Designing an antibody Fv against a glutathione S-transferase

A protein surface that mixes greasy side chains with charged loops poses a double problem. A binder must cover the nonpolar atoms while replacing the hydrogen bonds that nearby polar groups made with water. The site considered here, on a glutathione S-transferase from Micrococcales, was such a surface. All structures and outcomes below were computed, and none was measured by experiment.

Target sequence: MAHRTDWDEALVTGEYRTSTRGASLDDVGFIHASRREQLPAVARFVHAGDTEELCVLVLDSETIEAAGTDVRLEDGGDGQLFPHVFGPIRPEWVHDVLPAVIGADGELRF

Starting Fv: VH: QVQLKESGPGLVAPSQSLSITCTVSGFLSLYYYVNWVRQPPGKGLEWLGMIEDGGLTAYNSALKSRLSISKDNSKSQVFLKMNSLHTDDTARYYCARLDYKMKEYWGQGTTLTVSS VL: DIQMTQSPASLSASVGETVTITCRASGNIGSYLAWYQQKQGKSPQLLVYYADDLADGVPSRFSGSGSGTQYSLKINSLQPEDFGSYYCQHITSDTSTFGGGTKLEIK

The predicted pose of the binder on its target:
């Protein structure tokens, strides 16, 4: 899940470097990602009160690893594993960019 | 089992600084906020600020100039610092951790008395 | 900043009664509202999150409702363990405000 403005910037710079919300790759050491089934709960929590335009960046970990960037499945502290990307995301790794909205009911639609 | 424990100085003179440590043990979600909340004797809850898993902070706007929240992930600790203490800062201070599954854990709180 | 006006400040009720506590926000807060119970001498405990979702282990006699600027906590068929203080909280990723609290006392 990304802000549209961060994605648009990445299309210009060639790198997406935002981990969560505004925390950068440099501050955190990796970019947080989630599997599709994990995304609704995480998005509602992380983007609580967020009014900026959102989108879902669809990635394949095999494509990222083949390009030489490490992707690890790491325990989120509750036994559920989350993908962590240990480097900037290149726009060419993104298979699809889906418009996303968190409704007034907190439901993620994308 | 997740547990939080606040530790602080107990008694501090006016104009001095407060430092309270929140130590977290047990399972730790990577998507979380740690909130700092205080409660003066016989009064309601007051939110002081928060720090999220990525290190971003936010503060109560009325107190922002006096507050600093930080963390040390290697020690599972979150720190609250408050400068220029007044007697009105006398309260019980809590840390609380909320994760993305909406599980929330509170410490027992630690009492700060600001008195000459 | 969002202000939360909680009412009533205190409430007396008997076991078995149904009570409603309200919070009004100074602006639209969406569904980002939680309700807490605090027993004397204890830490607060989460009852309701996202305005109407019940936290794990909370009895079904508790319910949250509301949208926009108006929110309510309803307690059906009060039990002896329900007496204490209640707080609403608006919380997002970068701000939070508690209501002033409601002390629920046995009549």
């Amino acid at each position: 899940m990304a802000h549209r403005t961060d994605w648009d910037e990445a299309l210009v710079t060639g790198e997406y470097r935002t981990s969560t919300r505004g925390a950068s790759l440099d501050d955190v050491g990796f970019i947080h990602a989630s599997r599709r089934e994990q995304l609704p709960a995480v998005a509602r929590f992380v983007h609580a009160g967020d009014t900026e335009e959102l989108c879902v960046l669809v990635l394949d970990s095999e494509t990222i690893e083949a390009a030489g960037t490490d992707v690890r499945l790491e325990d989120g502290g509750d036994g559920q594993l989350f993908p962590h990307v240990f480097g900037p995301i290149r726009p060419e790794w993104v298979h699809d960019v889906l418009p996303a909205v968190i409704g007034a009911d907190g439901e993620l639609r994308f | 089992q997740v547990q939080l424990k606040e530790s602080g100085p107990g008694l501090v003179a006016p104009s001095q600084s407060l430092s309270i440590t929140c130590t977290v043990s047990g399972f730790l979600s990577l998507y979380y906020y740690v909130n700092w909340v205080r409660q003066p004797p016989g009064k309601g809850l007051e939110w002081l600020g928060m720090i999220e898993d990525g290190g971003l902070t936010a503060y109560n706007s009325a107190l922002k100039s006096r507050l600093s929240i930080s963390k040390d992930n290697s020690k599972s600790q979150v720190f609250l610092k408050m400068n220029s203490l007044h007697t009105d800062d006398t309260a019980r201070y809590y840390c609380a951790r909320l994760d993305y599954k909406m599980k929330e854990y509170w410490g027992q709180g630690t009492t700060l008395t600001v008195s000459s | 900043d969002i202000q939360m006006t909680q009412s009533p400040a205190s409430l007396s009720a008997s076991v078995g009664e149904t009570v409603t506590i309200t919070c009004r926000a100074s602006g639209n807060i969406g569904s980002y509202l939680a309700w807490y119970q605090q027993k004397q001498g204890k830490s607060p405990q989460l009852l309701v999150y996202y305005a109407d979702d019940l936290a794990d282990g909370v009895p079904s006699r508790f319910s949250g409702s509301g949208s926009g600027t108006q929110y309510s906590l309803k307690i059906n068929s009060l039990q002896p363990e329900d007496f204490g203080s209640y707080y609403c909280q608006h919380i997002t990723s970068d701000t939070s405000t508690f209501g002033g609290g409601t002390k629920l006392e046995i009549k």

Residues are numbered sequentially along each chain, without an antibody numbering scheme. In the starting model, heavy-chain Tyr33, Leu98, Tyr100 and Met102 gathered around Phe45, on a helix of the target. Heavy-chain Lys101 formed a salt bridge with target Asp78, and light-chain Ser93 hydrogen-bonded to target Arg21 and Ala48.

In silico, the first candidate, heavy-chain Tyr31Phe/light-chain Asp53Trp, lowered affinity. In CDR-H1, Phe31 kept the tyrosine's contacts with target His32, Val42, Val46 and Phe82 and added Thr20 and Phe45. In CDR-L2, Trp53 only grazed target Arg44, as the aspartate had. The contacts did not explain the decline, and the starting design was kept.

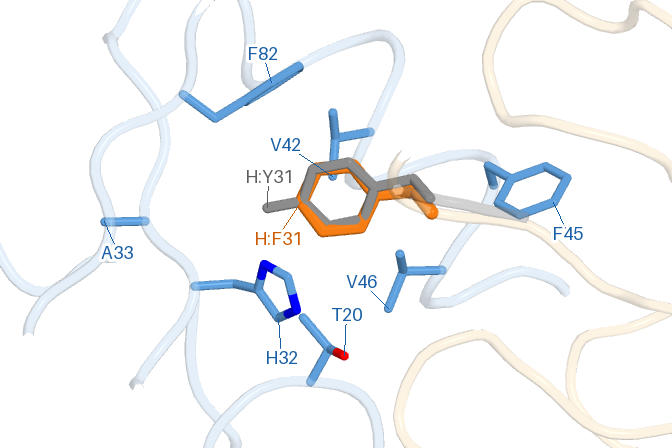
Heavy-chain Tyr31Phe is shown with target His32, Val42, Phe45, Val46 and Phe82, with the old side chain gray, the new one orange and target residues blue. Each close-up shows one of several predicted models, with close polar atoms joined by dashes; the text goes by what most predictions agree on, which may be fewer bonds.

When introduced into this binder, heavy-chain Leu28Tyr/Tyr32Val had little effect on predicted binding. Both CDR-H1 positions stayed at the fringe, with residue 28 near target Gly77 and residue 32 near target Phe45. Such light contact may explain the tolerance. Neither substitution was retained.

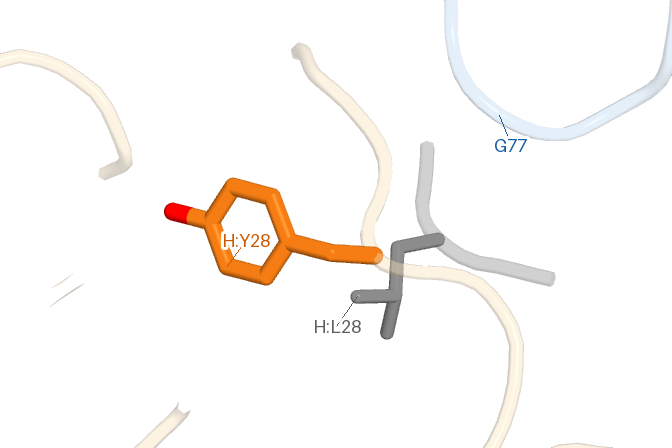
Heavy-chain Leu28Tyr is shown beside target Gly77.

Relative to the best design so far, heavy-chain Asp99Met/light-chain Asp53Tyr greatly weakened the predicted association. The aspartates, in CDR-H3 and CDR-L2, had only skimmed target Phe45 and Arg44, respectively, yet the candidate could not be placed reliably on the target. An effect on loop shape or charge balance was possible, but the contacts offered no explanation. The pair was discarded.

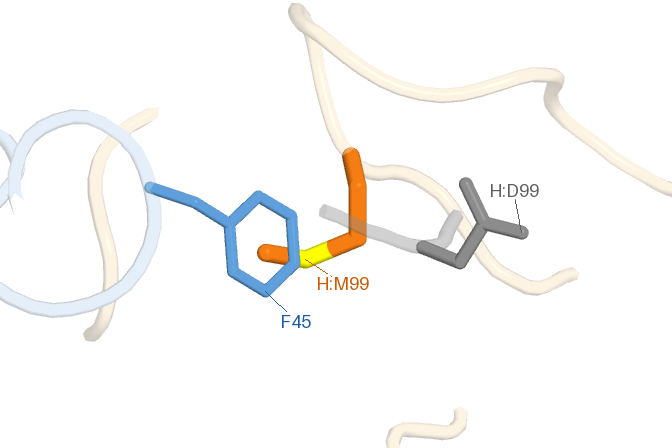
Heavy-chain Asp99Met is shown near target Phe45, with the variant overlaid on the earlier design's pose.

With heavy-chain Leu98Ala/light-chain Ser93Thr, computed binding went up. In CDR-L3, Thr93 preserved the hydrogen bonds to target Arg21 and the Ala48 backbone and, with its extra methyl group, also packed against Ala48. In CDR-H3, Ala98 largely withdrew from target Phe45, and heavy-chain Tyr33 lost its hydrogen bond to that residue's backbone. Added packing or relief of crowding could have helped. This candidate became the best design so far.

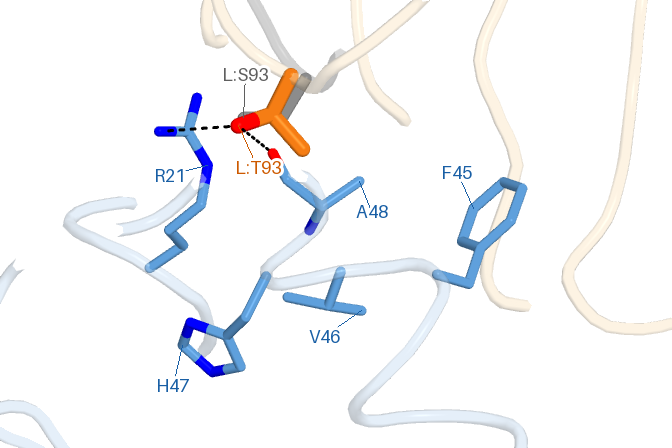
Light-chain Ser93Thr is shown with target Arg21, Phe45, Val46, His47 and Ala48.

Heavy-chain Gly54Arg/light-chain Gly30Asn rendered the binder less potent in the model. Arg54 extended from CDR-H2 to hydrogen-bond with target Thr20 and lie against Ala23, Val28 and His32, where glycine had made little contact. Asn30, in CDR-L1, remained marginal near target Ala104. However, heavy-chain Glu52 lost its salt bridge with target Arg21, suggesting that the new contacts came at their neighbors' expense. Both glycines were kept.

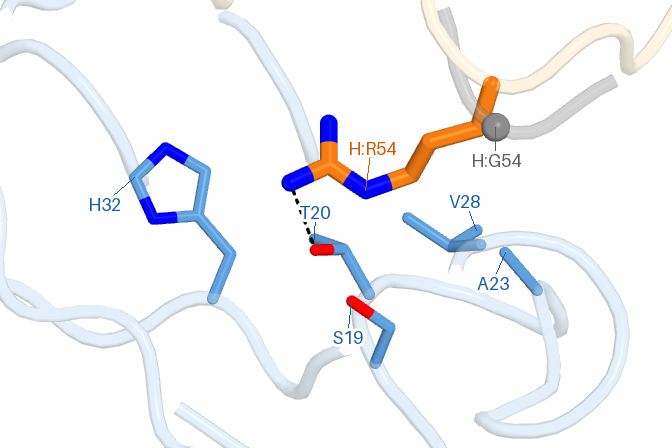
Heavy-chain Gly54Arg is shown with target Thr20, Ala23, Val28 and His32.

Following heavy-chain Leu30Asp/light-chain Thr93Phe, the complex showed improved predicted binding. Leu30, in CDR-H1, had rested on target Gly76. Asp30 kept that contact, reached target Phe82 and hydrogen-bonded to His32 and His84, whose rings can donate hydrogen bonds to a carboxylate. Phe93 gave up threonine's side-chain hydrogen bonds but lay against target Arg21, Gly49 and Asp50, retaining the backbone bond to Ala48. Either change could have driven the gain, and both were carried forward.

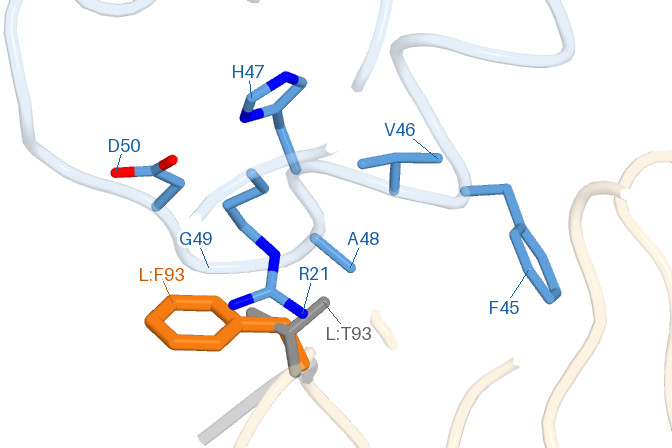
Light-chain Thr93Phe is shown with target Arg21, Ala48, Gly49 and Asp50.

In silico, heavy-chain Tyr100Arg/light-chain Tyr32Asn sharply lowered affinity, leaving no dependable model of the complex. Tyr100, in CDR-H3, had covered target Ala41, Val42, Phe45 and Phe82 and hydrogen-bonded to Asp78, while Tyr32, in CDR-L1, had leaned on target Ala48. Charged or polar replacements were probably poor matches for these nonpolar surfaces. Neither was kept.

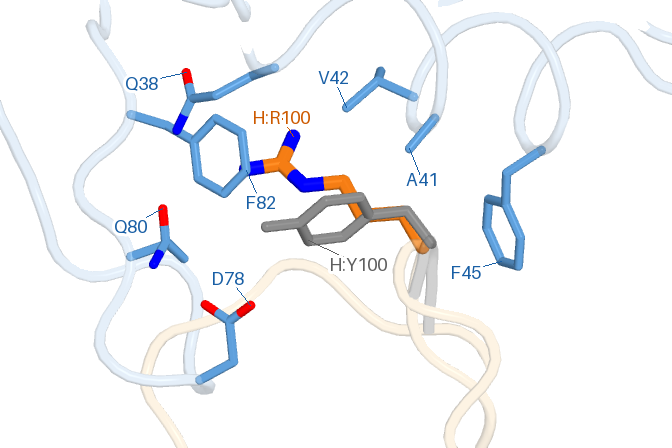
Heavy-chain Tyr100Arg is shown with target Ala41, Val42, Phe45, Asp78 and Phe82, with the variant overlaid on the earlier design's pose.

When introduced, heavy-chain Tyr100Gly/light-chain Phe93Tyr severely impaired modelled binding. Tyr93 reproduced the phenylalanine's contacts, whereas Gly100 left only a trace of contact with target Phe45, and heavy-chain Lys101 lost its salt bridge with target Asp78. Taken with the preceding candidate, this suggested that the hydrophobic patch needed the Tyr100 ring, although neither test isolated it. The pair was dropped.

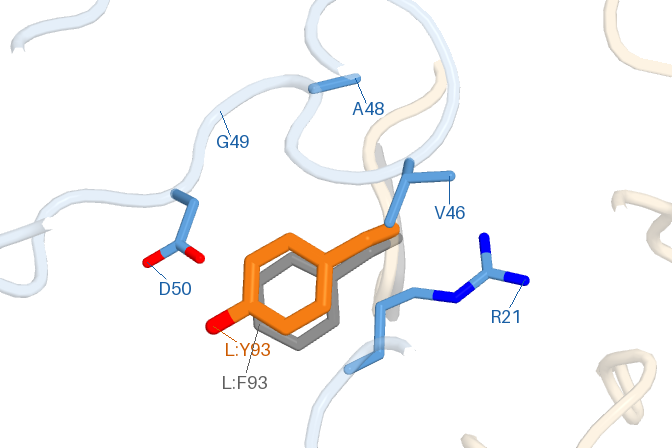
Light-chain Phe93Tyr is shown with target Arg21, Val46, Ala48, Gly49 and Asp50.

Relative to the best design so far, heavy-chain Gly54Met/light-chain Phe93Glu greatly weakened the computed association. Glu93 stayed against target Arg21 but lost the packing on Gly49 and Asp50 and brought a negative charge near Asp50, a likely repulsion. Met54 reached target Ala23, Val28, Phe30 and His32, while heavy-chain Leu56 left target Gly22. Again, extra bulk at position 54 accompanied losses nearby, and the candidate was set aside.

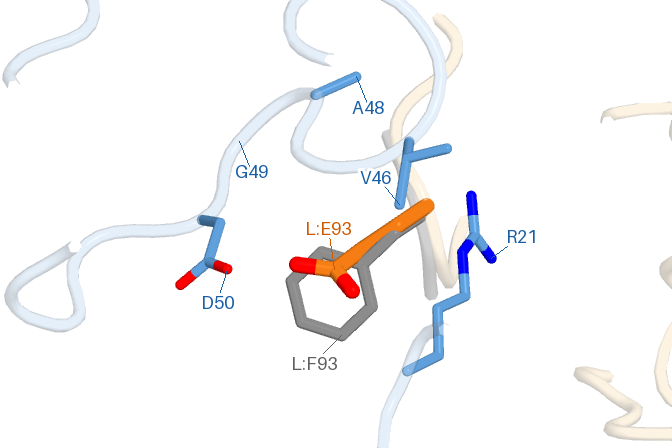
Light-chain Phe93Glu is shown with target Arg21, Ala48, Gly49 and Asp50.

With heavy-chain Tyr32Val/Lys101Tyr, predicted binding went down. Val32 remained peripheral to target Phe45. In CDR-H3, Tyr101 exchanged the salt bridge with target Asp78 for glancing contact with Asp78 and Gln80, and heavy-chain Glu52 lost its pairing with target Arg21. These losses apparently went uncompensated, and the candidate was not adopted.

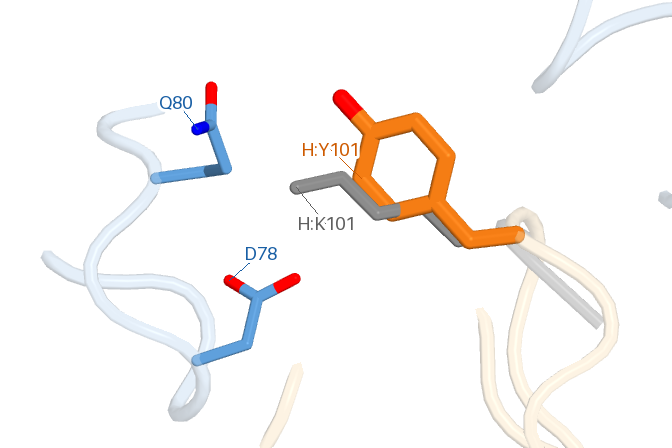
Heavy-chain Lys101Tyr is shown with target Asp78 and Gln80.

Heavy-chain Tyr33Arg/Lys101Leu rendered the binder more potent in the model. In CDR-H1, Arg33 kept the tyrosine's packing on target Phe45 and added hydrogen bonds to the backbones of Phe45 and Val46. A guanidinium group suits exposed carbonyl oxygens, which may have outweighed its closeness to the positive target Arg21. Light-chain Ser31 also gained a hydrogen bond to target Arg44. Leu101 scarcely reached target Asp78, so that salt bridge was evidently dispensable here. This became the best design so far.

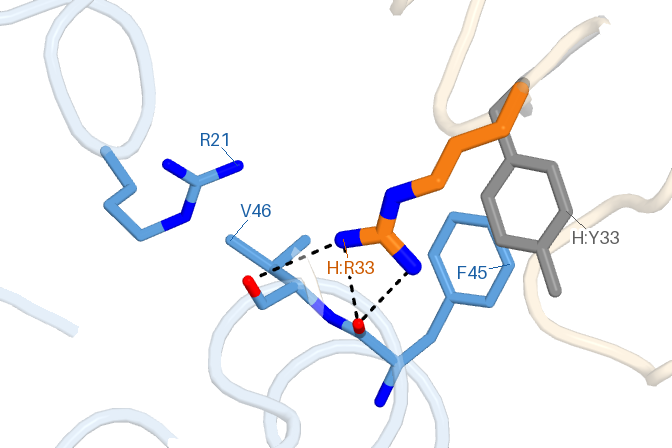
Heavy-chain Tyr33Arg is shown with target Arg21, Phe45 and Val46.

Following heavy-chain Leu28Gln/light-chain Tyr32Phe, the modelled complex showed impaired binding. Leu28 had by now settled against target Gly77 and Asp78, and glutamine gave up that packing. Phe32 spread beyond target Ala48 to Arg44, Gly49, Ile102 and Gly106, but light-chain Ser31 lost its bond to Arg44. The wider contact apparently did not repay the losses, and neither substitution was kept.

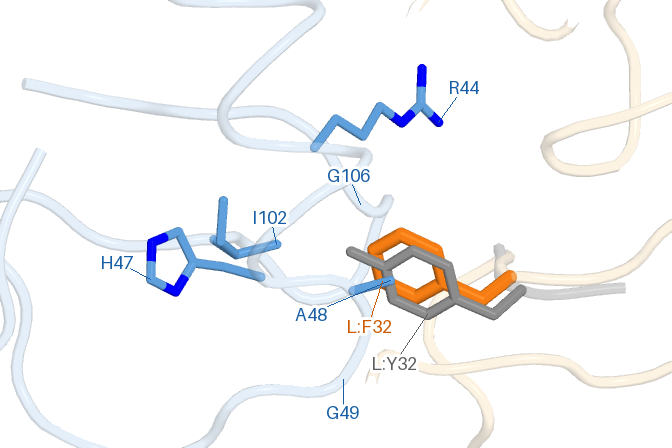
Light-chain Tyr32Phe is shown with target Arg44, Ala48, Gly49, Ile102 and Gly106.

In silico, heavy-chain Leu56Lys/light-chain Tyr32His lowered affinity. In CDR-H2, Lys56 traded leucine's packing on target Gly22 for contact with Arg21, where like charges probably repelled. The new light-chain histidine stayed on target Ala48 and hydrogen-bonded to the Gly49 backbone, but light-chain Ser31 again lost its bond to target Arg44. The pair was discarded.

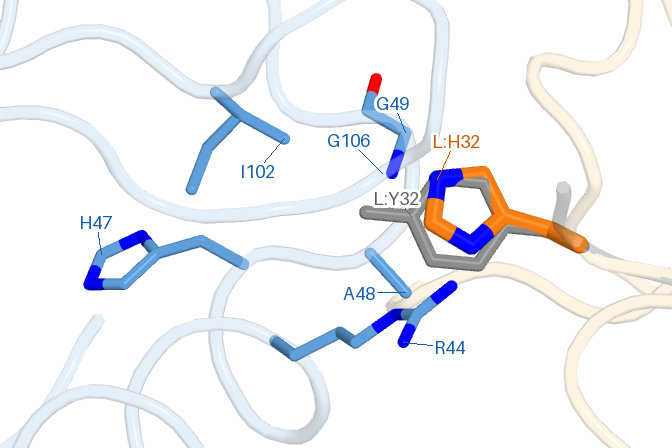
Light-chain Tyr32His is shown with target Arg44, Ala48 and Gly49.

When introduced, heavy-chain Arg33Tyr/light-chain Phe93Ser, which restored the starting residues, severely impaired predicted binding. Tyr33 still lay on target Phe45 but lacked arginine's backbone hydrogen bonds, and the bond from light-chain Ser31 to target Arg44 disappeared. Ser93 hydrogen-bonded to target Arg21, Val46 and Ala48 but no longer covered Gly49 and Asp50. Its polar contacts seemed insufficient compensation, and the reversions were not kept.

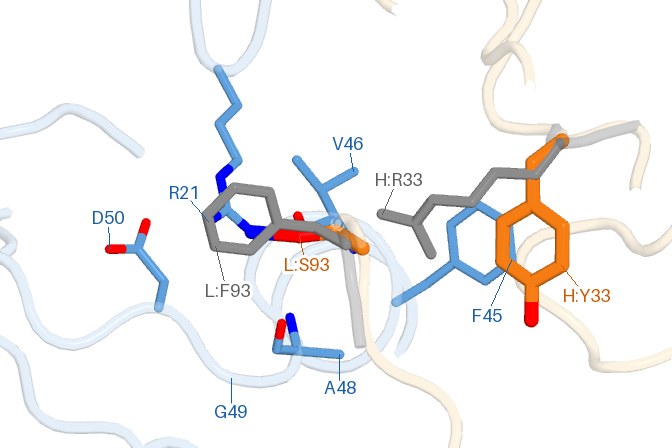
Light-chain Phe93Ser and heavy-chain Arg33Tyr are shown with target Arg21, Phe45, Val46, Ala48, Gly49 and Asp50.

Relative to the best design so far, heavy-chain Asp30Leu/light-chain Phe93Ser weakened the predicted association. Leu30 still touched target His32 and Gly76 but lost the hydrogen bond to His84 and the contact with Phe82. Ser93 again left target Gly49 and Asp50 uncovered, and heavy-chain Arg33 lost its bond to target Val46. Because this candidate shared Ser93 with the preceding one and fell less, reverting Arg33 appeared costlier than reverting Asp30 in that background. It too was set aside.

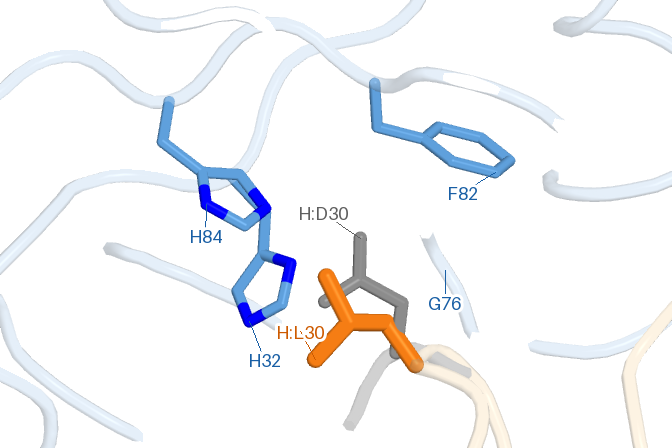
Heavy-chain Asp30Leu is shown with target His32, Gly76, Phe82 and His84.

The best design overall carried heavy-chain Leu30Asp/Tyr33Arg/Leu98Ala/Lys101Leu and light-chain Ser93Phe. Its interface was modelled with confidence, and it was predicted to bind far better than the start.

Final Fv: VH: QVQLKESGPGLVAPSQSLSITCTVSGFLSDYYRVNWVRQPPGKGLEWLGMIEDGGLTAYNSALKSRLSISKDNSKSQVFLKMNSLHTDDTARYYCARADYLMKEYWGQGTTLTVSS VL: DIQMTQSPASLSASVGETVTITCRASGNIGSYLAWYQQKQGKSPQLLVYYADDLADGVPSRFSGSGSGTQYSLKINSLQPEDFGSYYCQHITFDTSTFGGGTKLEIK

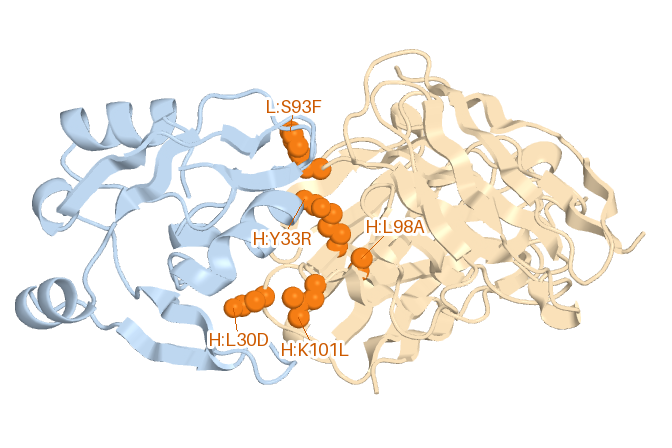
The whole final complex is shown with the target pale blue, the binder pale orange and the side chains that differ from the start as orange spheres.

Although substitutions were tested only in pairs, the predictions favored a consistent arrangement. Tyrosines at heavy-chain 31 and 100 covered the hydrophobic patch around target Val42, Phe45 and Phe82. At its edges, the models preferred arginine at heavy-chain 33 for the backbone of target Phe45 and Val46, aspartate at heavy-chain 30 for target His84, and phenylalanine at light-chain 93 across target Arg21, Gly49 and Asp50. They also favored keeping light-chain Tyr32 on target Ala48 and heavy-chain Glu52 paired with target Arg21. The changes to avoid, by the same predictions, were removing the ring at heavy-chain 100, enlarging heavy-chain Gly54, replacing heavy-chain Asp99 or light-chain Asp53 with bulky uncharged residues, and creating like-charge neighbors with lysine at heavy-chain 56 or glutamate at light-chain 93.